# Meeting a pair of phenylalanines: a nanobody on a cyclic nucleotide-binding domain

What does a binder have to face at this site? Above all, a phenylalanine on a target helix, followed directly by a second one. The target is a cyclic nucleotide-binding domain-containing protein from the bacterial phylum Chloroflexota, and the binder is a nanobody, a single antibody domain that makes most of its contacts through three loops, CDR1 to CDR3.

Target sequence: MSNQVRVFESSTDGENIAAGHVIFSQGDHGDKMYAVQSGEVDILFNGKVVETVGEGGIFGEMAIIDEAPRSAGAVARTDCKIVPVDQKRFLYMVQNTPFFAISVMRVISQRVRKLDRLSYESEQK

Starting nanobody: QVKLEESGGGLVQAGGSLRLSCAASGRTVSILDVGWFRQTPGKERELVAAILGKGGDTHYADSVKGRFTISRDNAKSTVYLQMNSLKPEDTAVYYCAALDIARFSLYWGPGTQVTVSS

Backbone model:
């Protein structure tokens, strides 16, 4: 046992979300981020779709980072499966491997670059 | 479920080369972030090299840059670690790990021993 690393073998199947359903709205209080297991999720700033997130993407990550209200809304574009991740689960994964943190930061970094380009349009509220 | 199995370890003289393989079953390696880690007795596991997601971005520990190369073969669902110019300090058990962000799951292989003699 001590000389073997057990594979973390189970993944929780995602929650099914029907196309068109609002996952959360801009300005909501929330305490979870989400990973997209299948389907597509639209990210909305001030009513406009600014990004569509597919399999392997994450959204809602600011709920883990700070206590600020949701900076964007999220709506299922298609039928989706999404995996909810609270702060405890996020920190547990970071503790088990810093490699996880690098992977998440790359996804978030790409998101920030996209949002910086689009924030010009959202300056009007 | 993802299952990982390492192979290619063994005994080699300093200055030699080995190629480690990490075969994945259950999901393709093209959608996983895969890393090689190593551990010596009494120390924590350290990241050696990683290949990330669809883009295939790579990362290396400073101690192995220029000597080790990580790559993958999506058709064989296998990630490789080519280890050149091996040093006795590279002696360790090498583990493959795979992160499936879409399912928020981390998987580890059982490990393969690499021993570099002077």
């Amino acid at each position: 046992m001590s000389n073997q690393v057990r594979v973390f073998e189970s993944s929780t199947d995602g929650e099914n979300i029907a196309a068109g359903h609002v996952i959360f709205s801009q300005g909501d209080h929330g305490d979870k981020m989400y990973a997209v297991q299948s389907g597509e999720v639209d990210i909305l700033f001030n009513g406009k779709v600014v990004e569509t997130v597919g399999e392997g993407g994450i959204f809602g990550e600011m709920a883990i980072i700070d206590e600020a209200p949701r900076s964007a809304g999220a709506v299922a574009r298609t039928d989706c499966k999404i995996v909810p991740v609270d702060q405890k689960r996020f920190l547990y994964m970071v503790q088990n491997t810093p490699f996880f943190a690098i992977s998440v930061m790359r996804v978030i970094s790409q998101r920030v670059r996209k949002l910086d380009r689009l924030s010009y349009e959202s300056e009007q509220k | 479920q993802v299952k990982l199995e390492e192979s290619g370890g063994g005994l080699v003289q300093a200055g030699g080369s080995l190629r480690l393989s990490c075969a994945a079953s259950g999901r393709t390696v093209s959608i996983l972030d895969v890393g090689w880690f190593r551990q010596t007795p009494g120390k924590e596991r350290e990241l050696v090299a990683a290949i990330l997601g669809k883009g295939g971005d790579t990362h290396y520990a400073d101690s192995v840059k220029g000597r080790f190369t990580i790559s993958r073969d999506n058709a064989k669902s296998t990630v490789y670690l080519q280890m050149n110019s091996l040093k006795p300090e590279d002696t360790a058990v090498y583990y493959c790990a795979a992160l499936d962000i879409a399912r928020f799951s981390l998987y580890w292989g059982p490990g393969t021993q690499v021993t570099v003699s002077s």

How are residues numbered? Sequentially along each chain shown, not by an antibody scheme.

Where does the starting nanobody sit? The first phenylalanine is the target's F99, and the binder's D33, A50 and L52 all rest against it. D33 also hydrogen-bonds to the target's S103. In CDR3, the binder's F104 lies among V85, R89, F90, M93 and F100 of the target, while R27 in CDR1 forms a salt bridge with the target's E55.

How is each effect known? Structures and outcomes alike are computed from models of the interface; none is measured in an experiment, so whether any of these designs really binds is unknown.

Each swap below is made on the reference, meaning the best design so far, which at first is the starting nanobody.

## L106→F

L106 is near the end of CDR3 and packs against the target's T97. The swap puts a bulkier aromatic ring there. Is the L106→F variant predicted to bind the target more strongly?

Prediction: No, it appears to bind more weakly. The model gives no reliable placement for F106, so its new contacts can't be read. The larger ring may simply be hard to fit beside T97. The reference is unchanged.

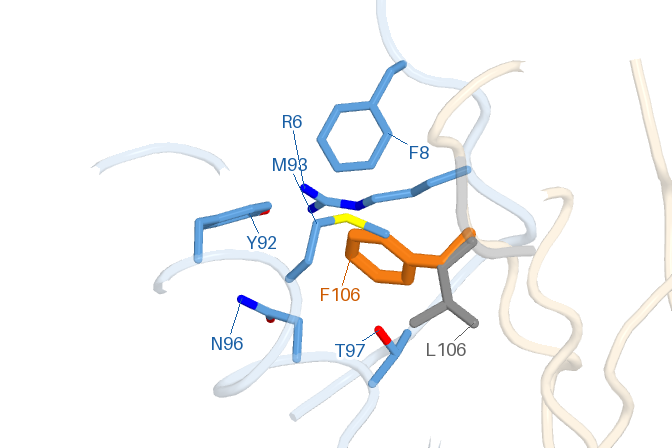
Close-up of L106→F, with the old side chain in gray, the new one in orange, and target residues R6, F8, Y92, M93, N96 and T97 in blue. Only one of the repeated predictions is pictured each time, with dashes for its possible hydrogen bonds; the discussion ignores those that don't recur across predictions.

## G35→K

G35, in CDR1, has no side chain and makes only slight contact with the target's F99. Lysine brings a long, positively charged chain. Would the binder bind better or worse after G35→K?

Prediction: Worse, apparently. The variant's binding arrangement is uncertain, so no new contact can be assigned to K35. A likely reason is bulk and charge arriving where the reference has neither, close to an aromatic residue. The reference stays as it was.

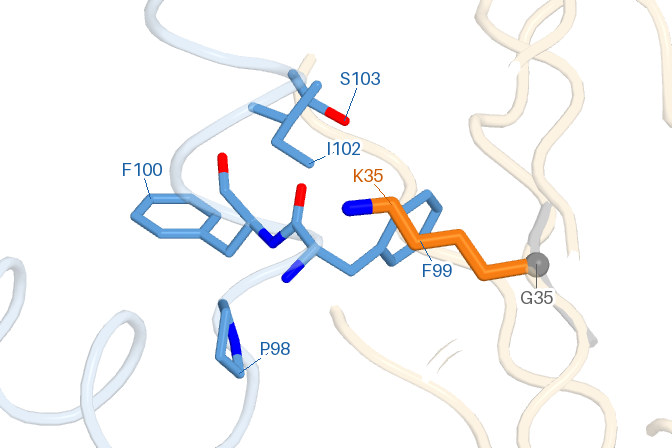
Close-up of G35→K, the variant laid onto the earlier design's pose, with target residues P98, F99, F100, I102 and S103.

## R103→Q

R103, in CDR3, lies against the target's Q37. Glutamine is shorter and has no charge, though it is still polar. Explain how R103→Q changes binding to the target.

Prediction: It erodes binding. The modelled complex is too unsure to show what Q103 touches. Perhaps the shorter side chain covers Q37 less well, but that is only an inference. Arginine remains in the reference.

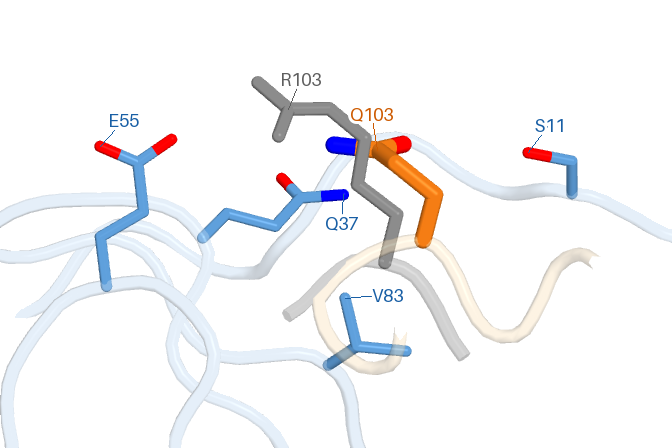
Close-up of R103→Q, with target residues S11, Q37, E55 and V83.

## L106→N

This swap returns to L106 and its packing against the target's T97, now replacing the greasy side chain with a polar amide of similar size. Is the L106→N variant predicted to bind the target more strongly?

Prediction: Yes, it appears to bind more strongly. N106 forms a hydrogen bond with T97 and also packs against the target's F100. The likely gain is polar pairing: asparagine can hydrogen-bond to T97, whereas leucine's side chain can't. This variant becomes the reference.

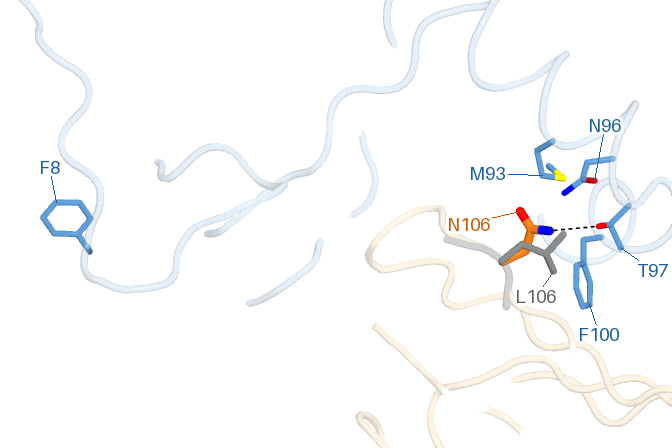
Close-up of L106→N, with target residues F8, M93, N96, T97 and F100.

## A102→L

A102 is a small CDR3 residue that grazes the target's A35, V36, Q37, E55, G56 and V83. Leucine is also nonpolar but considerably larger. Would the binder bind better or worse after A102→L?

Prediction: Far worse. No trustworthy arrangement emerges for L102. With so many target residues already close to the small alanine, a plausible reason is that there's little room for a larger side chain. The reference keeps A102.

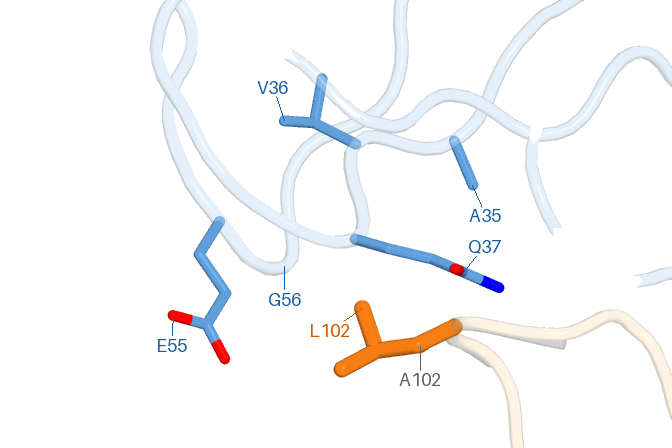
Close-up of A102→L, with target residues A35, V36, Q37, E55 and G56.

## I101→P

I101, in CDR3, packs against I58 and S103 of the target. Proline is nonpolar too, but it is smaller and its ring restricts the backbone. Explain how I101→P changes binding to the target.

Prediction: It erodes binding severely. The position of P101 against the target is left unresolved. Losing isoleucine's bulk, or stiffening the loop here, could each contribute; the model doesn't separate them. I101 stays in the reference.

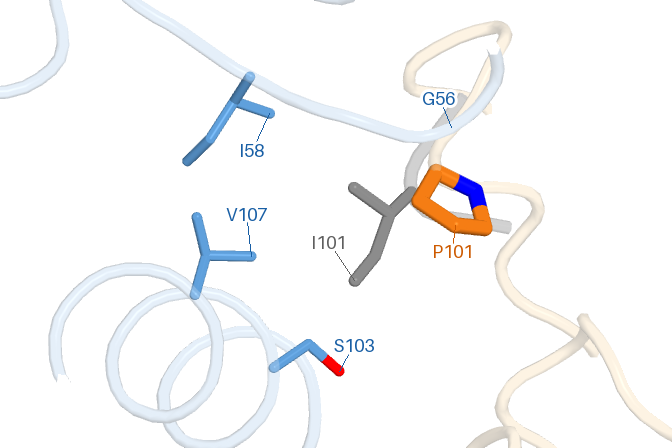
Close-up of I101→P, with target residues G56, I58, S103 and V107.

## L99→P

L99 opens the contacting stretch of CDR3 and packs against the target's F100. Here, too, proline replaces a flexible nonpolar side chain with a compact ring. Is the L99→P variant predicted to bind the target more strongly?

Prediction: Yes, it appears to bind far more strongly. P99 now packs against F99, F100 and S103, and the whole nanobody shifts on the target. In the new pose the binder's D33 packs against F99 and forms a salt bridge with the target's R106, and the binder's F37 reaches T97. In exchange, L52 no longer packs against R106, and D57 gives up its salt bridge with it. Proline's compact nonpolar ring probably suits the two phenylalanines, though the shift means the gain can't be pinned on that contact alone. This variant is the new reference.

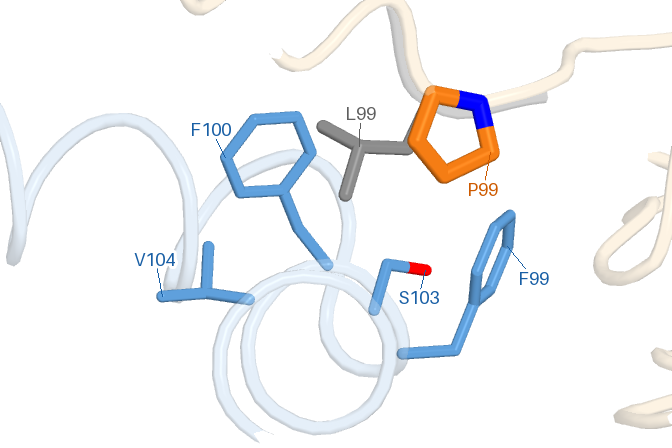
Close-up of L99→P, with target residues F99, F100, S103 and V104.

## L32→V

L32, in CDR1, makes slight contact with the target's R106. Valine has the same nonpolar character with one carbon fewer. Would the binder bind better or worse after L32→V?

Prediction: Far worse. Yet V32 still makes only a slight contact with R106, much as leucine does. The contacts don't explain so large a drop. The reference keeps L32.

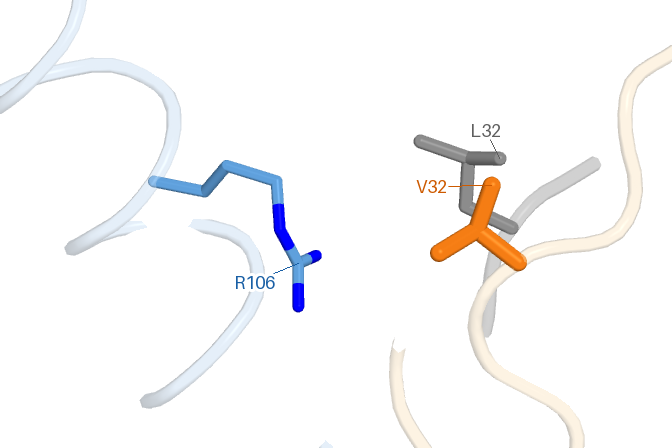
Close-up of L32→V, with target residue R106.

## G56→D

G56, in CDR2, has no lasting contact with the target. Aspartate adds a negatively charged side chain. Explain how G56→D changes binding to the target.

Prediction: It leaves binding about as it is. D56 finds no lasting partner on the target either, which fits the absence of a clear effect. The reference carries on with glycine.

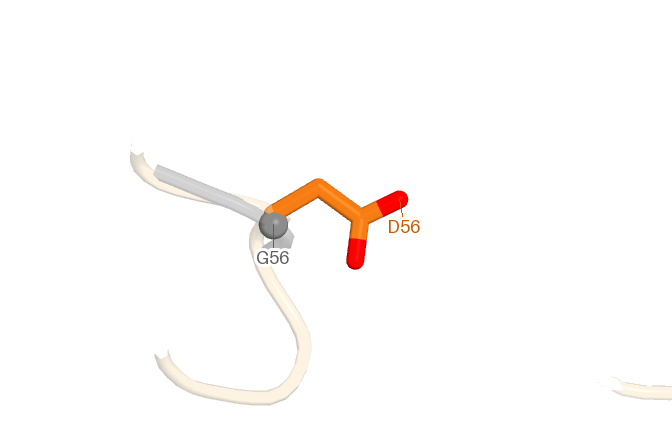
Close-up of G56→D, where no target residue is near enough to be drawn.

## I101→T

In the current reference, I101 packs against F100, S103, V104 and V107 of the target. Threonine is branched like isoleucine, but smaller and partly polar. Is the I101→T variant predicted to bind the target more strongly?

Prediction: No, it appears to bind far more weakly. The model can't settle how T101 would sit. The likely cost is nonpolar surface, since three of isoleucine's four neighbors here are greasy. I101 is kept.

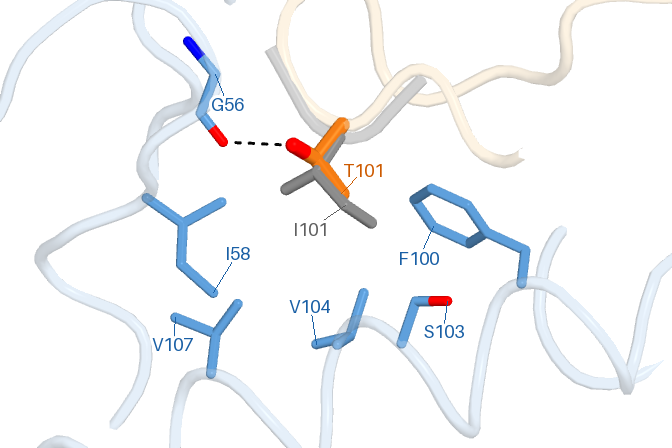
Close-up of I101→T, with target residues G56, I58, F100, S103, V104 and V107.

## F104→I

F104, in CDR3, is surrounded by the target's M33, V85, F90, M93, F100 and V104. Isoleucine keeps the nonpolar character but gives up the aromatic ring. Would the binder bind better or worse after F104→I?

Prediction: Far worse. I104 has no dependable modelled position. A smaller, ringless side chain probably fills this nonpolar surrounding less completely. F104 stays.

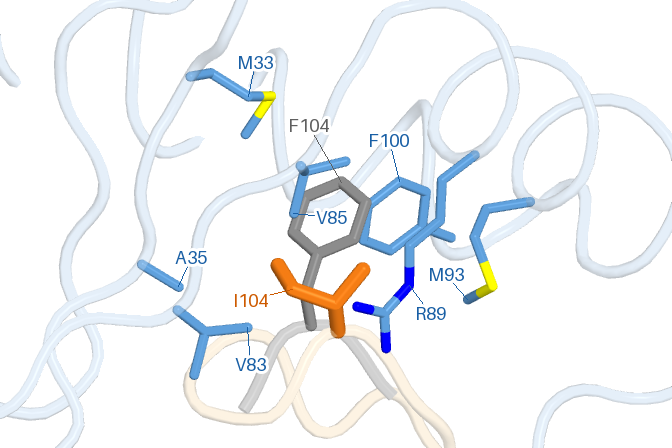
Close-up of F104→I, with target residues M33, A35, V83, V85, R89, M93 and F100.

## S105→D

S105, next along CDR3, makes slight contact with the target's M93 and F100. Aspartate is longer and negatively charged. Explain how S105→D changes binding to the target.

Prediction: It boosts binding. D105 hydrogen-bonds to the target's S11 and packs against it, a partner that S105 didn't have. The longer acidic side chain probably makes that polar contact possible. This variant becomes the reference.

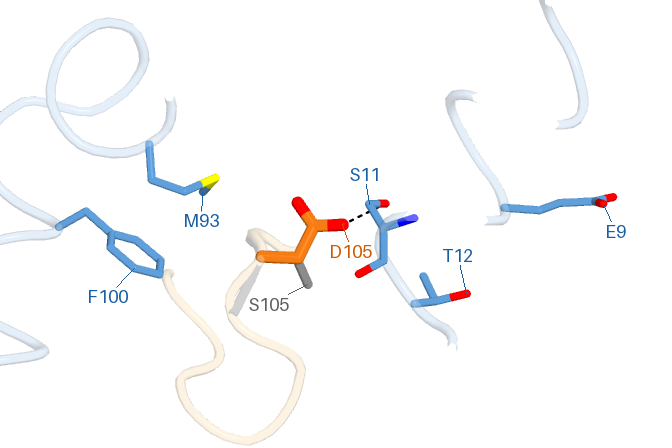
Close-up of S105→D, with target residues E9, S11, T12, M93 and F100.

## G53→A

G53, in CDR2, lightly touches the target's R106. Alanine adds a single methyl group. Is the G53→A variant predicted to bind the target more strongly?

Prediction: No, it appears to bind more weakly. A53 keeps no steady contact with the target. Elsewhere, the backbone of the binder's R103 gains a hydrogen bond to R89 and F104 packs against R89, while I101 loses its packing against I58. These mixed changes don't clearly explain the result. The reference retains G53.

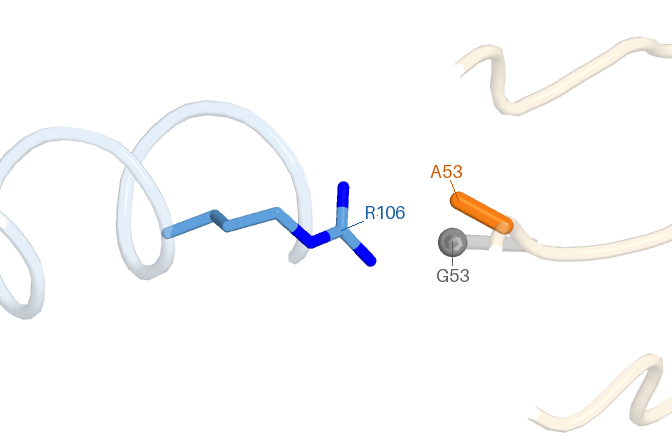
Close-up of G53→A, with target residue R106.

## F104→G

F104 still sits among M33, V85, F90, M93, F100 and V104 of the target. Glycine takes away its side chain altogether. Would the binder bind better or worse after F104→G?

Prediction: Far worse. The variant yields no clear picture of the interface around G104. With no side chain, it can't supply the nonpolar packing that phenylalanine provides, a likely reason for the loss. The reference is unchanged.

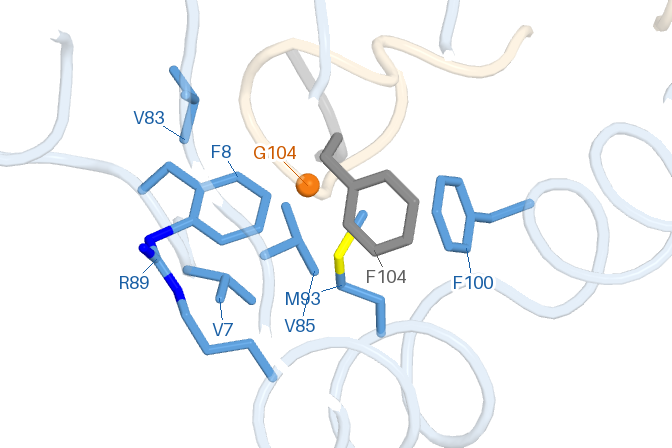
Close-up of F104→G, with target residues V7, F8, V83, V85, R89, M93 and F100.

## F104→Y

At the same position, with the same target neighbors, tyrosine keeps the aromatic ring and adds a hydroxyl group. Explain how F104→Y changes binding to the target.

Prediction: It erodes binding severely. Where Y104 would settle is unclear. An aromatic ring alone is evidently not enough in the model; the extra polar group may be poorly suited to such nonpolar neighbors. F104 remains.

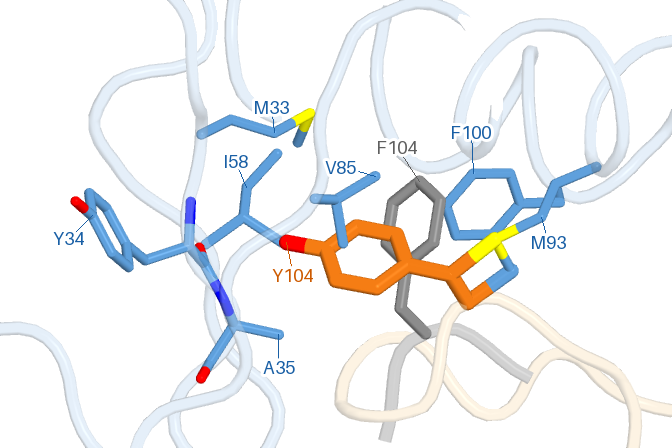
Close-up of F104→Y, with target residues M33, Y34, A35, I58, V85, M93 and F100.

## L32→I

L32, lightly touching the target's R106, is now swapped for isoleucine, which has the same number of carbons in a different branching pattern. Is the L32→I variant predicted to bind the target more strongly?

Prediction: No, it appears comparable. I32 packs more fully against R106, but that brings no clear predicted benefit. Keeping leucine's size may be why this swap is tolerated. The reference stays with leucine.

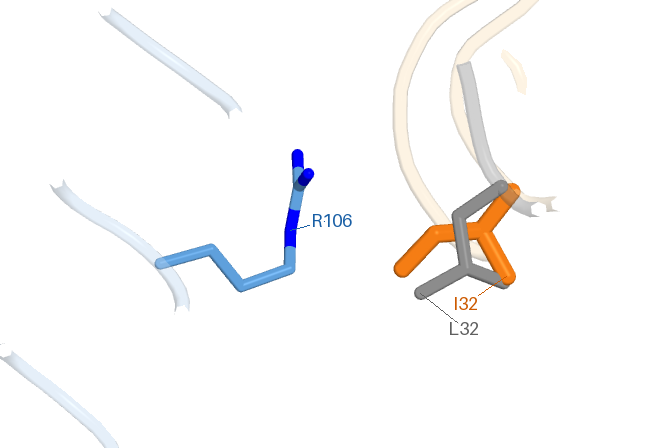
Close-up of L32→I, with target residue R106.

## P99→E

P99 packs against F99, F100 and S103 of the target. Glutamate replaces its compact nonpolar ring with a longer, negatively charged chain. Would the binder bind better or worse after P99→E?

Prediction: Far worse. The model offers no firm position for E99. A charge placed against two phenylalanines, without a clear partner, is the probable problem. P99 is kept.

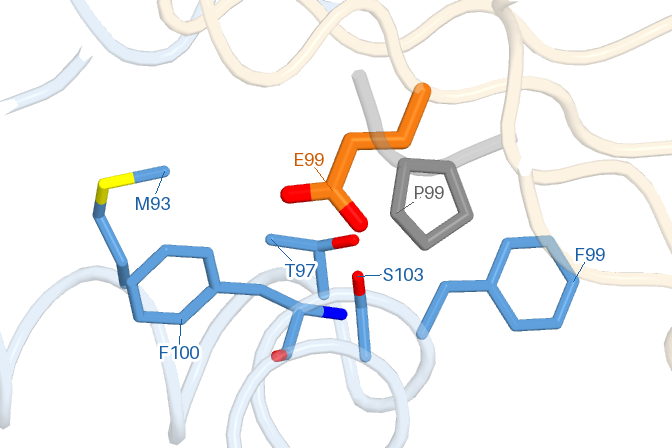
Close-up of P99→E, with target residues M93, T97, F99, F100 and S103.

## Which design comes out best?

The best design carries L106→N + L99→P + S105→D, and its predicted binding is far better than that of the starting nanobody.

Final nanobody: QVKLEESGGGLVQAGGSLRLSCAASGRTVSILDVGWFRQTPGKERELVAAILGKGGDTHYADSVKGRFTISRDNAKSTVYLQMNSLKPEDTAVYYCAAPDIARFDNYWGPGTQVTVSS

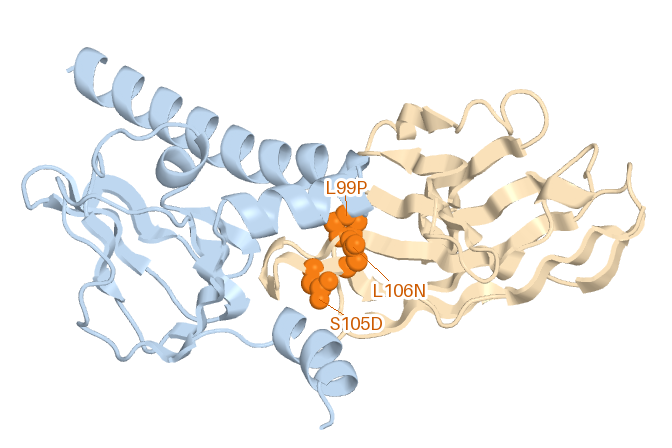
The whole final complex, with the target in pale blue, the binder in pale orange, and the side chains that differ from the start as orange spheres.

## What does this target want from a binder?

What should meet the phenylalanines? The predictions favor compact, nonpolar contact. P99 packs against F99 and F100, where leucine is predicted weaker and glutamate far weaker. A50, L52 and the framework residues F37 and L47 also rest against F99. D33 adds polar contacts at the edge, with S103 and R106, though no swap tests it.

What belongs in the greasy patch formed by M33, V85, F90, M93, F100 and V104? Phenylalanine at 104: isoleucine, glycine and tyrosine are all predicted far worse. Beside it, isoleucine at 101 is favored over proline and threonine, which points to a nonpolar side chain with enough bulk.

Where does polarity help? At the end of CDR3. N106 pairs with T97, and is favored over leucine, which in turn is favored over phenylalanine. D105 reaches S11, which serine doesn't.

What is best avoided? Extra bulk at A102, lysine at G35, and even a methyl group at G53. R103 is favored over glutamine. At position 32, leucine and isoleucine look equivalent while valine looks far worse, for reasons the contacts don't show. G56 appears tolerant, at least of aspartate.